# Designing a minibinder for a Gallibacterium single-stranded DNA-binding protein

An arginine on one strand of the target meets three binder side chains at once. With a second arginine and a tyrosine nearby, it forms the center of our site on the single-stranded DNA-binding protein of Gallibacterium.

Target sequence: MAGINKVIIVGNIGNIDVKIFQNGSIANLSVATSENWVDKETQQKKERTEWHRVIFYGRLAEIVQQYLQRGAKIYVEGKLRTRSYESQGVTHYITEIIGEQLQMLSSKGQTAATTDKQAATNIPTDDCPPFPV

Starting binder, 90 residues: DSFLDKLSGFEDYIMEEAHSVSALKNPAEDLVYYVLYDRISREQYEEAMASLDRLERRAIRKFGDPEGVRRVIAEAKRRLKEEYEARLRQ

Modelled complex:
């Protein structure tokens, strides 16, 4: 079976849901990536935001729990996984990034409180559907 | 704090979260990725396979659908084998 399944994103955390059980955890995140450009016709700045669902297991989930919060900027490498679930008789599909590497990029989290505060309050509302339990 | 303690904790988590056979599918897959996020030994791989066998038995007791449960667990085992073998090639 040949092929490449690789995802690399840099973005800001929206929601974090960490499920903790004895001796382990799983972290579900939403991560926003944005594209910016200038509309050639109007000369106005434009922005498009895409929300990604990222799952971390094991030690990476512990790092999320211990060190990361809404608004933090992160680098993620991983692969895509699409799963299904049923809700009210309807089959739903959701595509997730299984996180394999994580780097924290918010080096100014505490010292940039006004900047992080602005970034956290300016993070678009996470409109990804919730996961079923 | 051993690998077996990790598996036992995850098994309990899965059984708490799954309220039907169909709802068992994704948590069982989560176990596969949870145990393989780091490189593991062959013995640990076999312990993970045994963990899925224990989950199968528990789920059959809880839900009473042996054929459905076996199908779900077989898919998780297939994924565990594929992911483990892929990591050996790295």
């Amino acid at each position: 079976m040949a092929g490449i399944n690789k995802v690399i994103i840099v973005g800001n955390i929206g929601n974090i849901d960490v499920k903790i059980f004895q001796n382990g955890s799983i972290a579900n995140l939403s991560v926003a990536t944005s594209e910016n450009w200038v509309d050639k016709e109007t000369q106005q700045k434009k922005e498009r935001t895409e929300w990604h669902r990222v799952i971390f297991y094991g030690r990476l989930a512990e790092i999320v729990q211990q060190y990361l919060q809404r608004g933090a900027k992160i680098y993620v490498e991983g692969k895509l996984r699409t799963r299904s679930y049923e809700s009210q008789g309807v089959t739903h599909y959701i595509t997730e990034i299984i996180g394999e590497q994580l780097q924290m990029l918010s080096s100014k989290g505490q010292t940039a409180a006004t900047t992080d505060k602005q970034a956290a309050t300016n993070i678009p509302t996470d409109d990804c559907p919730p996961f079923p339990v | 704090d051993s690998f077996l303690d990790k598996l036992s904790g995850f098994e309990d988590y899965i059984m708490e979260e799954a309220h039907s056979v169909s709802a068992l599918k994704n948590p069982a897959e989560d176990l596969v990725y949870y145990v393989l996020y780091d490189r593991i030994s062959r013995e640990q791989y076999e312990e993970a396979m045994a963990s899925l066998d224990r989950l199968e038995r528990r789920a059959i007791r809880k839900f009473g659908d042996p054929e459905g449960v076996r199908r779900v667990i077989a898919e998780a085992k297939r994924r565990l084998k594929e992911e483990y073998e892929a990591r050996l090639r790295q």

That arginine is the target's R83, contacted by N26, E29 and D30 on the binder's second helix. The binder's first helix lays F10 and Y13 against the target's F21 and I26. All structures and binding effects here are computed and would need experimental confirmation. Each step mutates the incumbent, the best design so far.

## D30W and Y37Q

We change D to W at position 30 and Y to Q at position 37. D30 hydrogen-bonds to target Y57 and forms salt bridges with R81 and R83; Y37 lies against target G58 and R59. How would this change the interaction?

It is predicted to weaken it greatly, and no reliable complex emerges. Tryptophan cannot replace aspartate's salt bridges, though either mutation could be responsible.

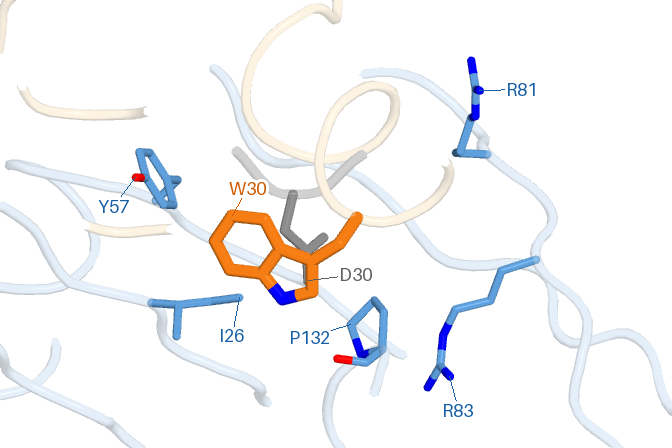
D30W near target I26, Y57, R81 and R83, with the old side chain gray, the new one orange and target residues blue. These views use one predicted model apiece and draw its polar contacts as dashes; the text goes by what most predictions agree on, which may be fewer bonds.

## D38M

Next comes D to M at position 38, a loop residue with no steady target contact. Does the binder bind better?

Yes, better, by prediction. M38 rests on target G58, so a flexible nonpolar side chain probably suits this edge. Neighbors shift too: binder Y37 gains a hydrogen bond to target E100, while binder Y34 loses one to N23. This variant becomes the incumbent.

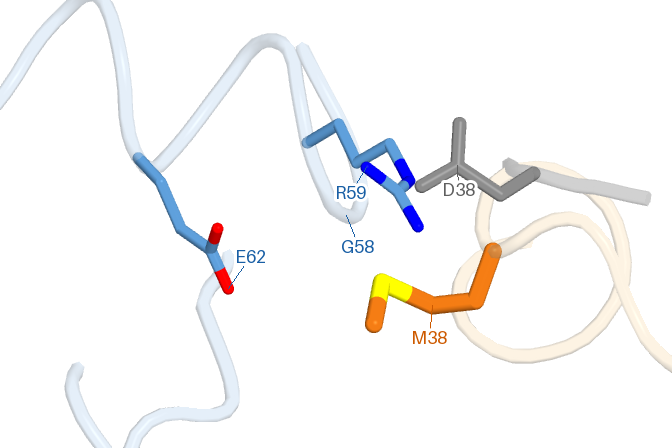
D38M near target G58, R59 and E62, with the old binder laid onto the new pose.

## K25P and E29Y

Take K to P at position 25 and E to Y at position 29. K25 hydrogen-bonds to target S84, and E29 pairs with target R81 and R83. Does this disrupt association?

Yes, severely in the model, which finds no dependable placement. Proline can distort a helix and tyrosine lacks the negative charge, so both are plausible causes.

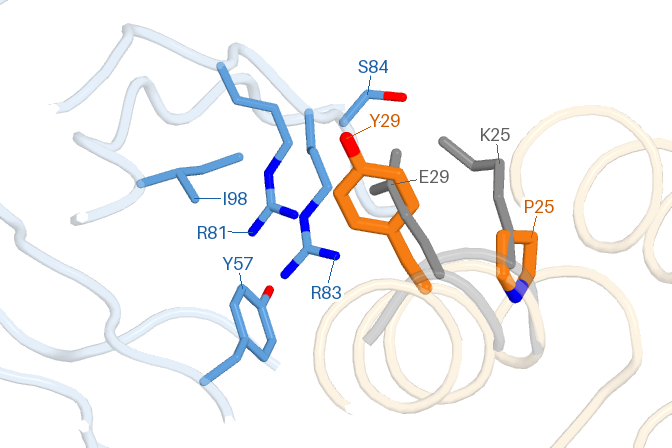
E29Y and K25P near target R81, R83 and S84, with the variant laid onto the earlier pose.

## E29L

Now try E to L at position 29 alone, replacing the partner of both target arginines. What follows for target engagement?

Probably weaker engagement. Leucine still leans on R83 but forms no salt bridges, suggesting that nonpolar contact cannot substitute for charge here.

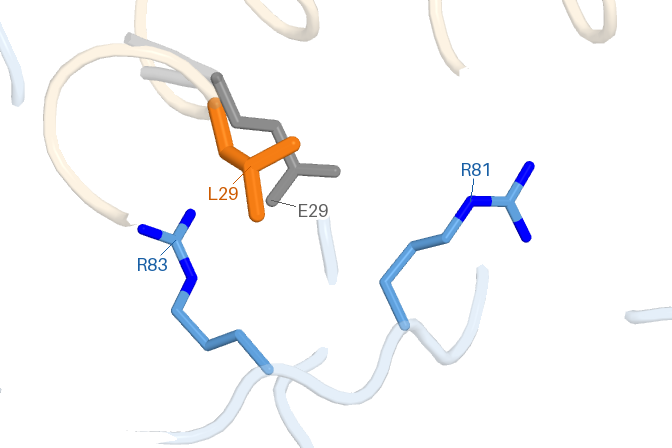
E29L beside target R81 and R83.

## D30M and Y37K

Consider D to M at position 30 with Y to K at position 37. D30 contacts target I26, Y57 and R83; Y37 contacts target Y57, I98 and E100. Is this likely to strengthen binding?

No, it probably weakens it greatly; the complex cannot be placed with confidence. Losing the acid while adding a positive charge near a basic surface may explain this.

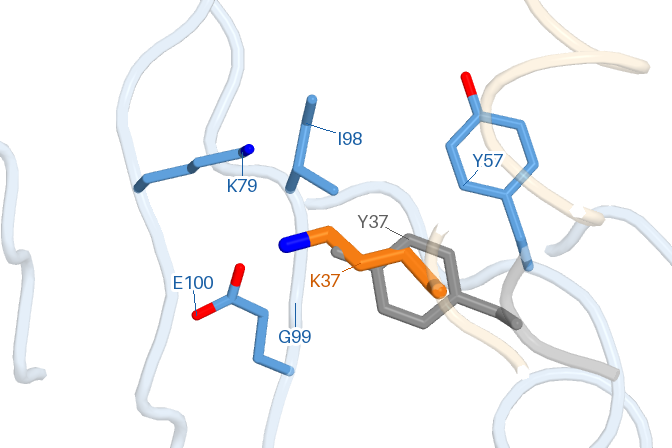
Y37K near target Y57, K79, I98 and E100, with the variant laid onto the earlier pose.

## S22D and Y37S

Here we change S to D at position 22, which has no steady contact, and Y to S at position 37, which touches target Y57, I98 and E100. Does the variant show enhanced affinity over the incumbent?

Yes, predicted affinity is enhanced, and both mutations are carried forward. S37 touches only Y57, D22 sits against target E86 despite their like charges, and M38 leaves G58. These contacts do not explain the gain, but the large ring at 37 appears dispensable.

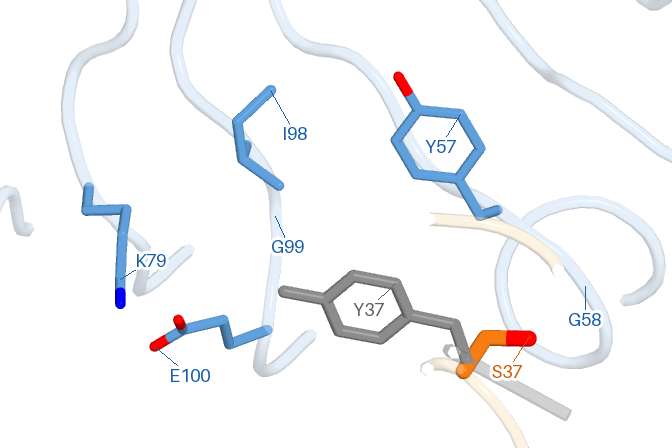
Y37S near target Y57, G58, I98 and E100.

## I14V and A86E

How would I to V at position 14 and A to E at position 86, both binder residues without steady target contacts, change the interaction?

They likely wouldn't change it. Neither replacement engages the target, which probably explains the indifference. The incumbent stays.

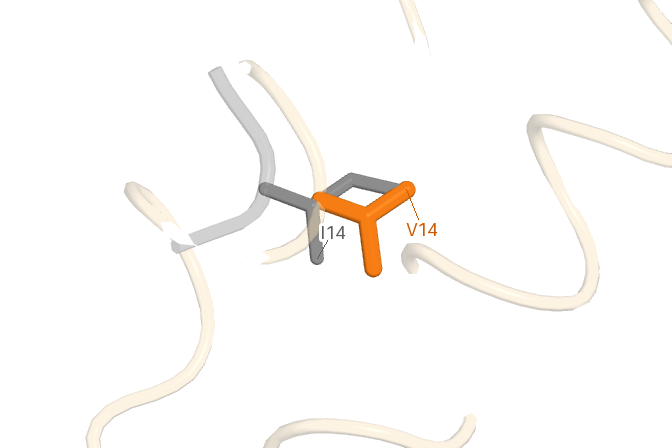
I14V, with no target residue close enough to draw.

## F10V and Y34P

We try F to V at position 10 and Y to P at position 34. F10 rests on target F21 and I26, and Y34 on target G24 and G58. Does the binder bind better?

No, far worse in the prediction, with no trustworthy arrangement. Two aromatic surfaces disappear and proline may bend the second helix; we cannot separate these effects.

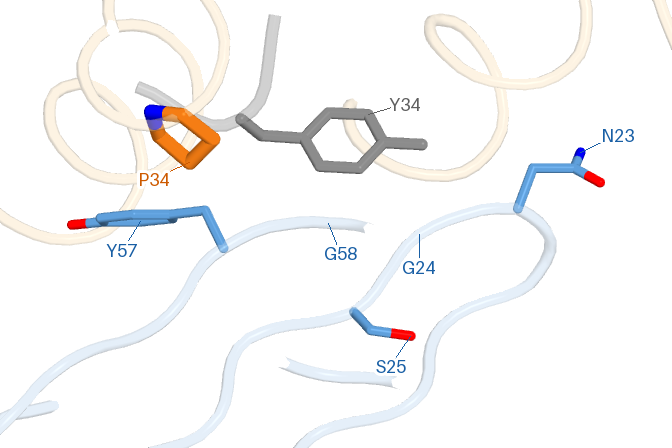
Y34P near target G24, Y57 and G58, with the variant laid onto the earlier pose.

## G9A and E29H

Take G to A at position 9, which grazes target F21, and E to H at position 29, which pairs with target R81 and R83. Is association disrupted?

Yes, the predicted disruption is large. A9 still grazes F21, while H29 only brushes R81, and binder N26 loses a backbone hydrogen bond to R83. The missing negative charge is the likelier cause, although alanine may contribute.

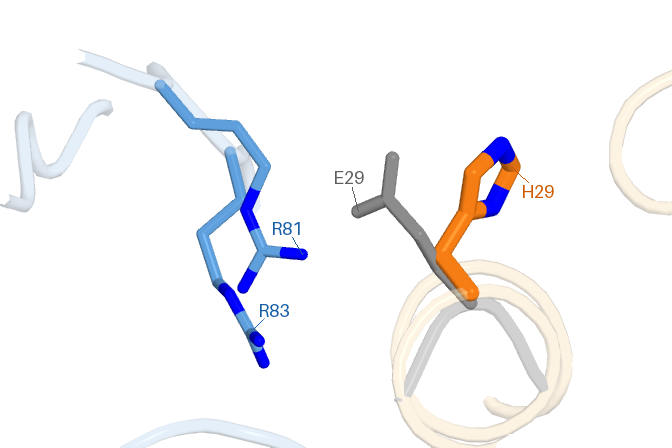
E29H beside target R81 and R83.

## D5N

Position 5 makes no steady target contact. What does D to N there mean for engagement?

Probably no change. N5 just skims target Q22 and N23, apparently too lightly to matter, and the incumbent remains.

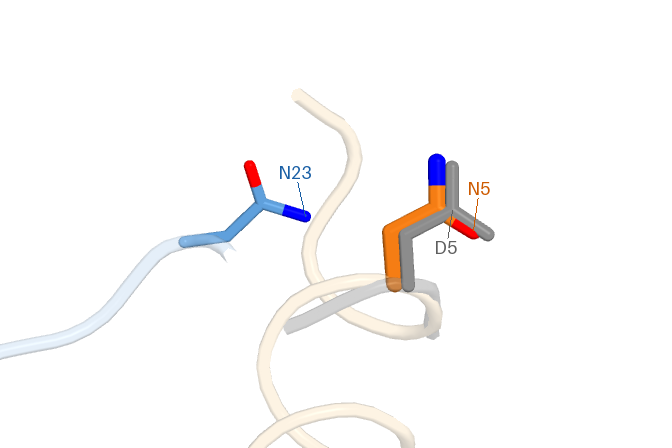
D5N beside target N23.

## R87K

Is R to K at position 87, a residue of the fourth helix without steady target contact, likely to strengthen binding?

No, it is probably neutral. Lysine preserves the charge and likewise finds no partner, so we keep the incumbent.

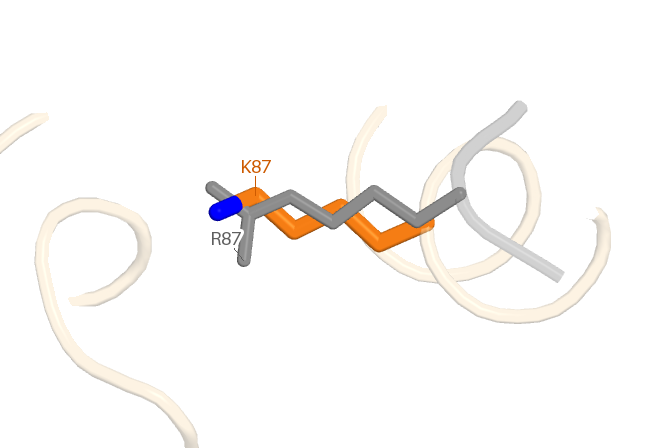
R87K, with no target residue close enough to draw.

## E29L with D22 and S37 present

We revisit E to L at position 29 in the present incumbent, where glutamate still bridges target R81 and R83. Is affinity enhanced?

No, computed affinity is diminished. Leucine scarcely reaches either arginine, and binder D30 also loses its bridge to R81. The same result in two backgrounds points to a need for negative charge.

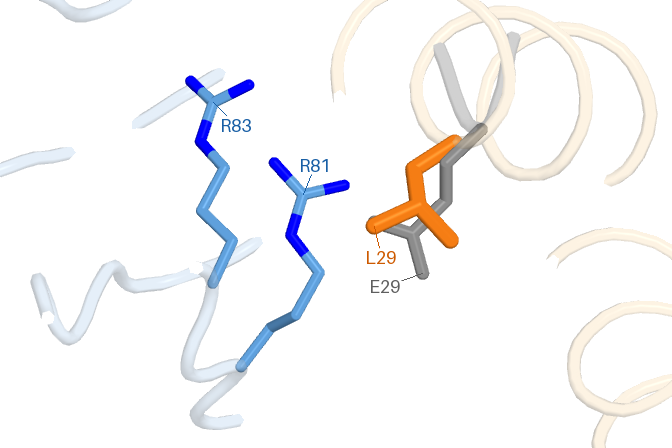
E29L beside target R81 and R83.

## V21L

How would V to L at position 21, which has no steady target contact, change the interaction?

It likely wouldn't. Leucine makes no lasting contact either. Binder E17 now meets target V133 and binder E83 pairs with target K79, yet neither lifts the variant above the incumbent.

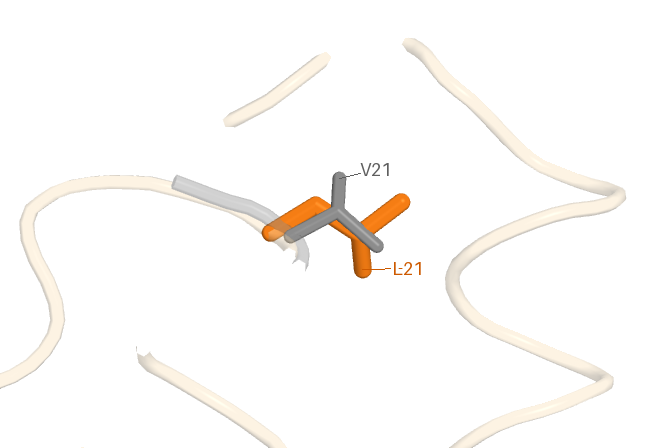
V21L, with no target residue close enough to draw.

## N26Q and Y34F

Consider N to Q at position 26 and Y to F at position 34. N26 hydrogen-bonds with target R83 and the S84 backbone; Y34 covers target G24 and G58. Does the binder bind better?

No, it is predicted to bind far worse. F34 keeps both contacts. Q26 bonds to R83 but loses S84, salt bridges from binder E29 and D30 break, and binder R79 approaches the like-charged target R81. The longer amide may upset this network, though the lost hydroxyl could also matter.

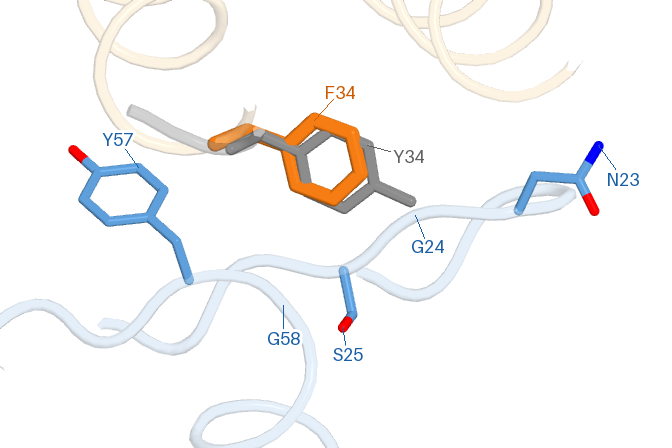
Y34F near target N23, G24, Y57 and G58.

## P27L and R79L

Now we change P to L at position 27 and R to L at position 79, neither steadily touching the target. Does this disrupt association?

No, modelled association is promoted, and this variant becomes the incumbent. L27 only grazes target V133, L79 has no steady contact, and binder D30 loses its bridge to R81. Contacts offer little explanation; a more regular helix or less positive charge might help.

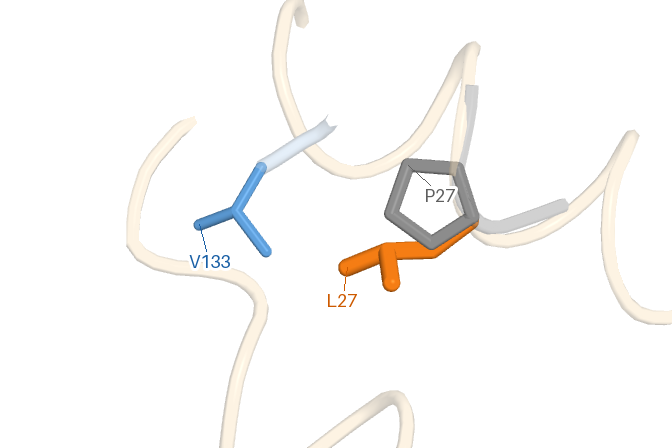
P27L beside target V133.

## K25S and Y34L

Take K to S at position 25 and Y to L at position 34. K25 hydrogen-bonds to target S84, and Y34 rests on target G58. What follows for engagement?

Probably much weaker engagement. S25 has no steady partner, L34 lies against G24 instead, and binder D22 loses its hold on target E86. Lysine's reach, tyrosine's flat ring, or both may be needed.

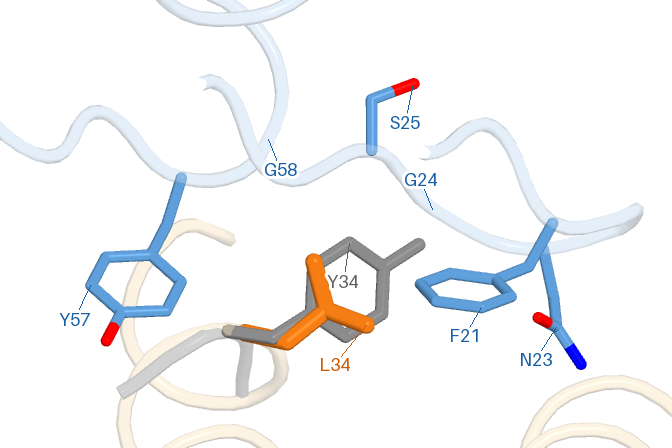
Y34L near target F21, G24, Y57 and G58.

## What this target wants from a binder

The best design carries S22D, P27L, Y37S, D38M and R79L. It is predicted to bind far better than the start, with a confidently modelled interface.

Final sequence: DSFLDKLSGFEDYIMEEAHSVDALKNLAEDLVYYVLSMRISREQYEEAMASLDRLERRAIRKFGDPEGVRRVIAEAKRLLKEEYEARLRQ

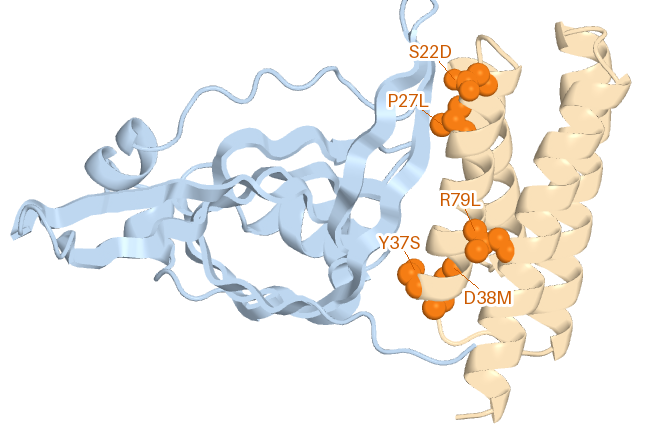
The final complex, with the target pale blue, the binder pale orange and side chains that differ from the start as orange spheres.

The predictions favor acids at binder positions 29 and 30, facing the target's arginines, with D30 also hydrogen-bonding to Y57. The evidence is firmest for E29, which was mutated alone. They also favor keeping K25 and N26 to hydrogen-bond with target S84, and aromatic rings at 10 and 34 against target F21, I26 and G58, although these were changed only in pairs. Binder Y13, Y33 and E83 add contacts but were never varied.

At the edges, the predictions favor methionine over aspartate at 38 and accept a small serine at 37. They argue against neutralizing the central acids or placing proline at contact positions in the second helix, and offer little for conservative swaps away from the interface.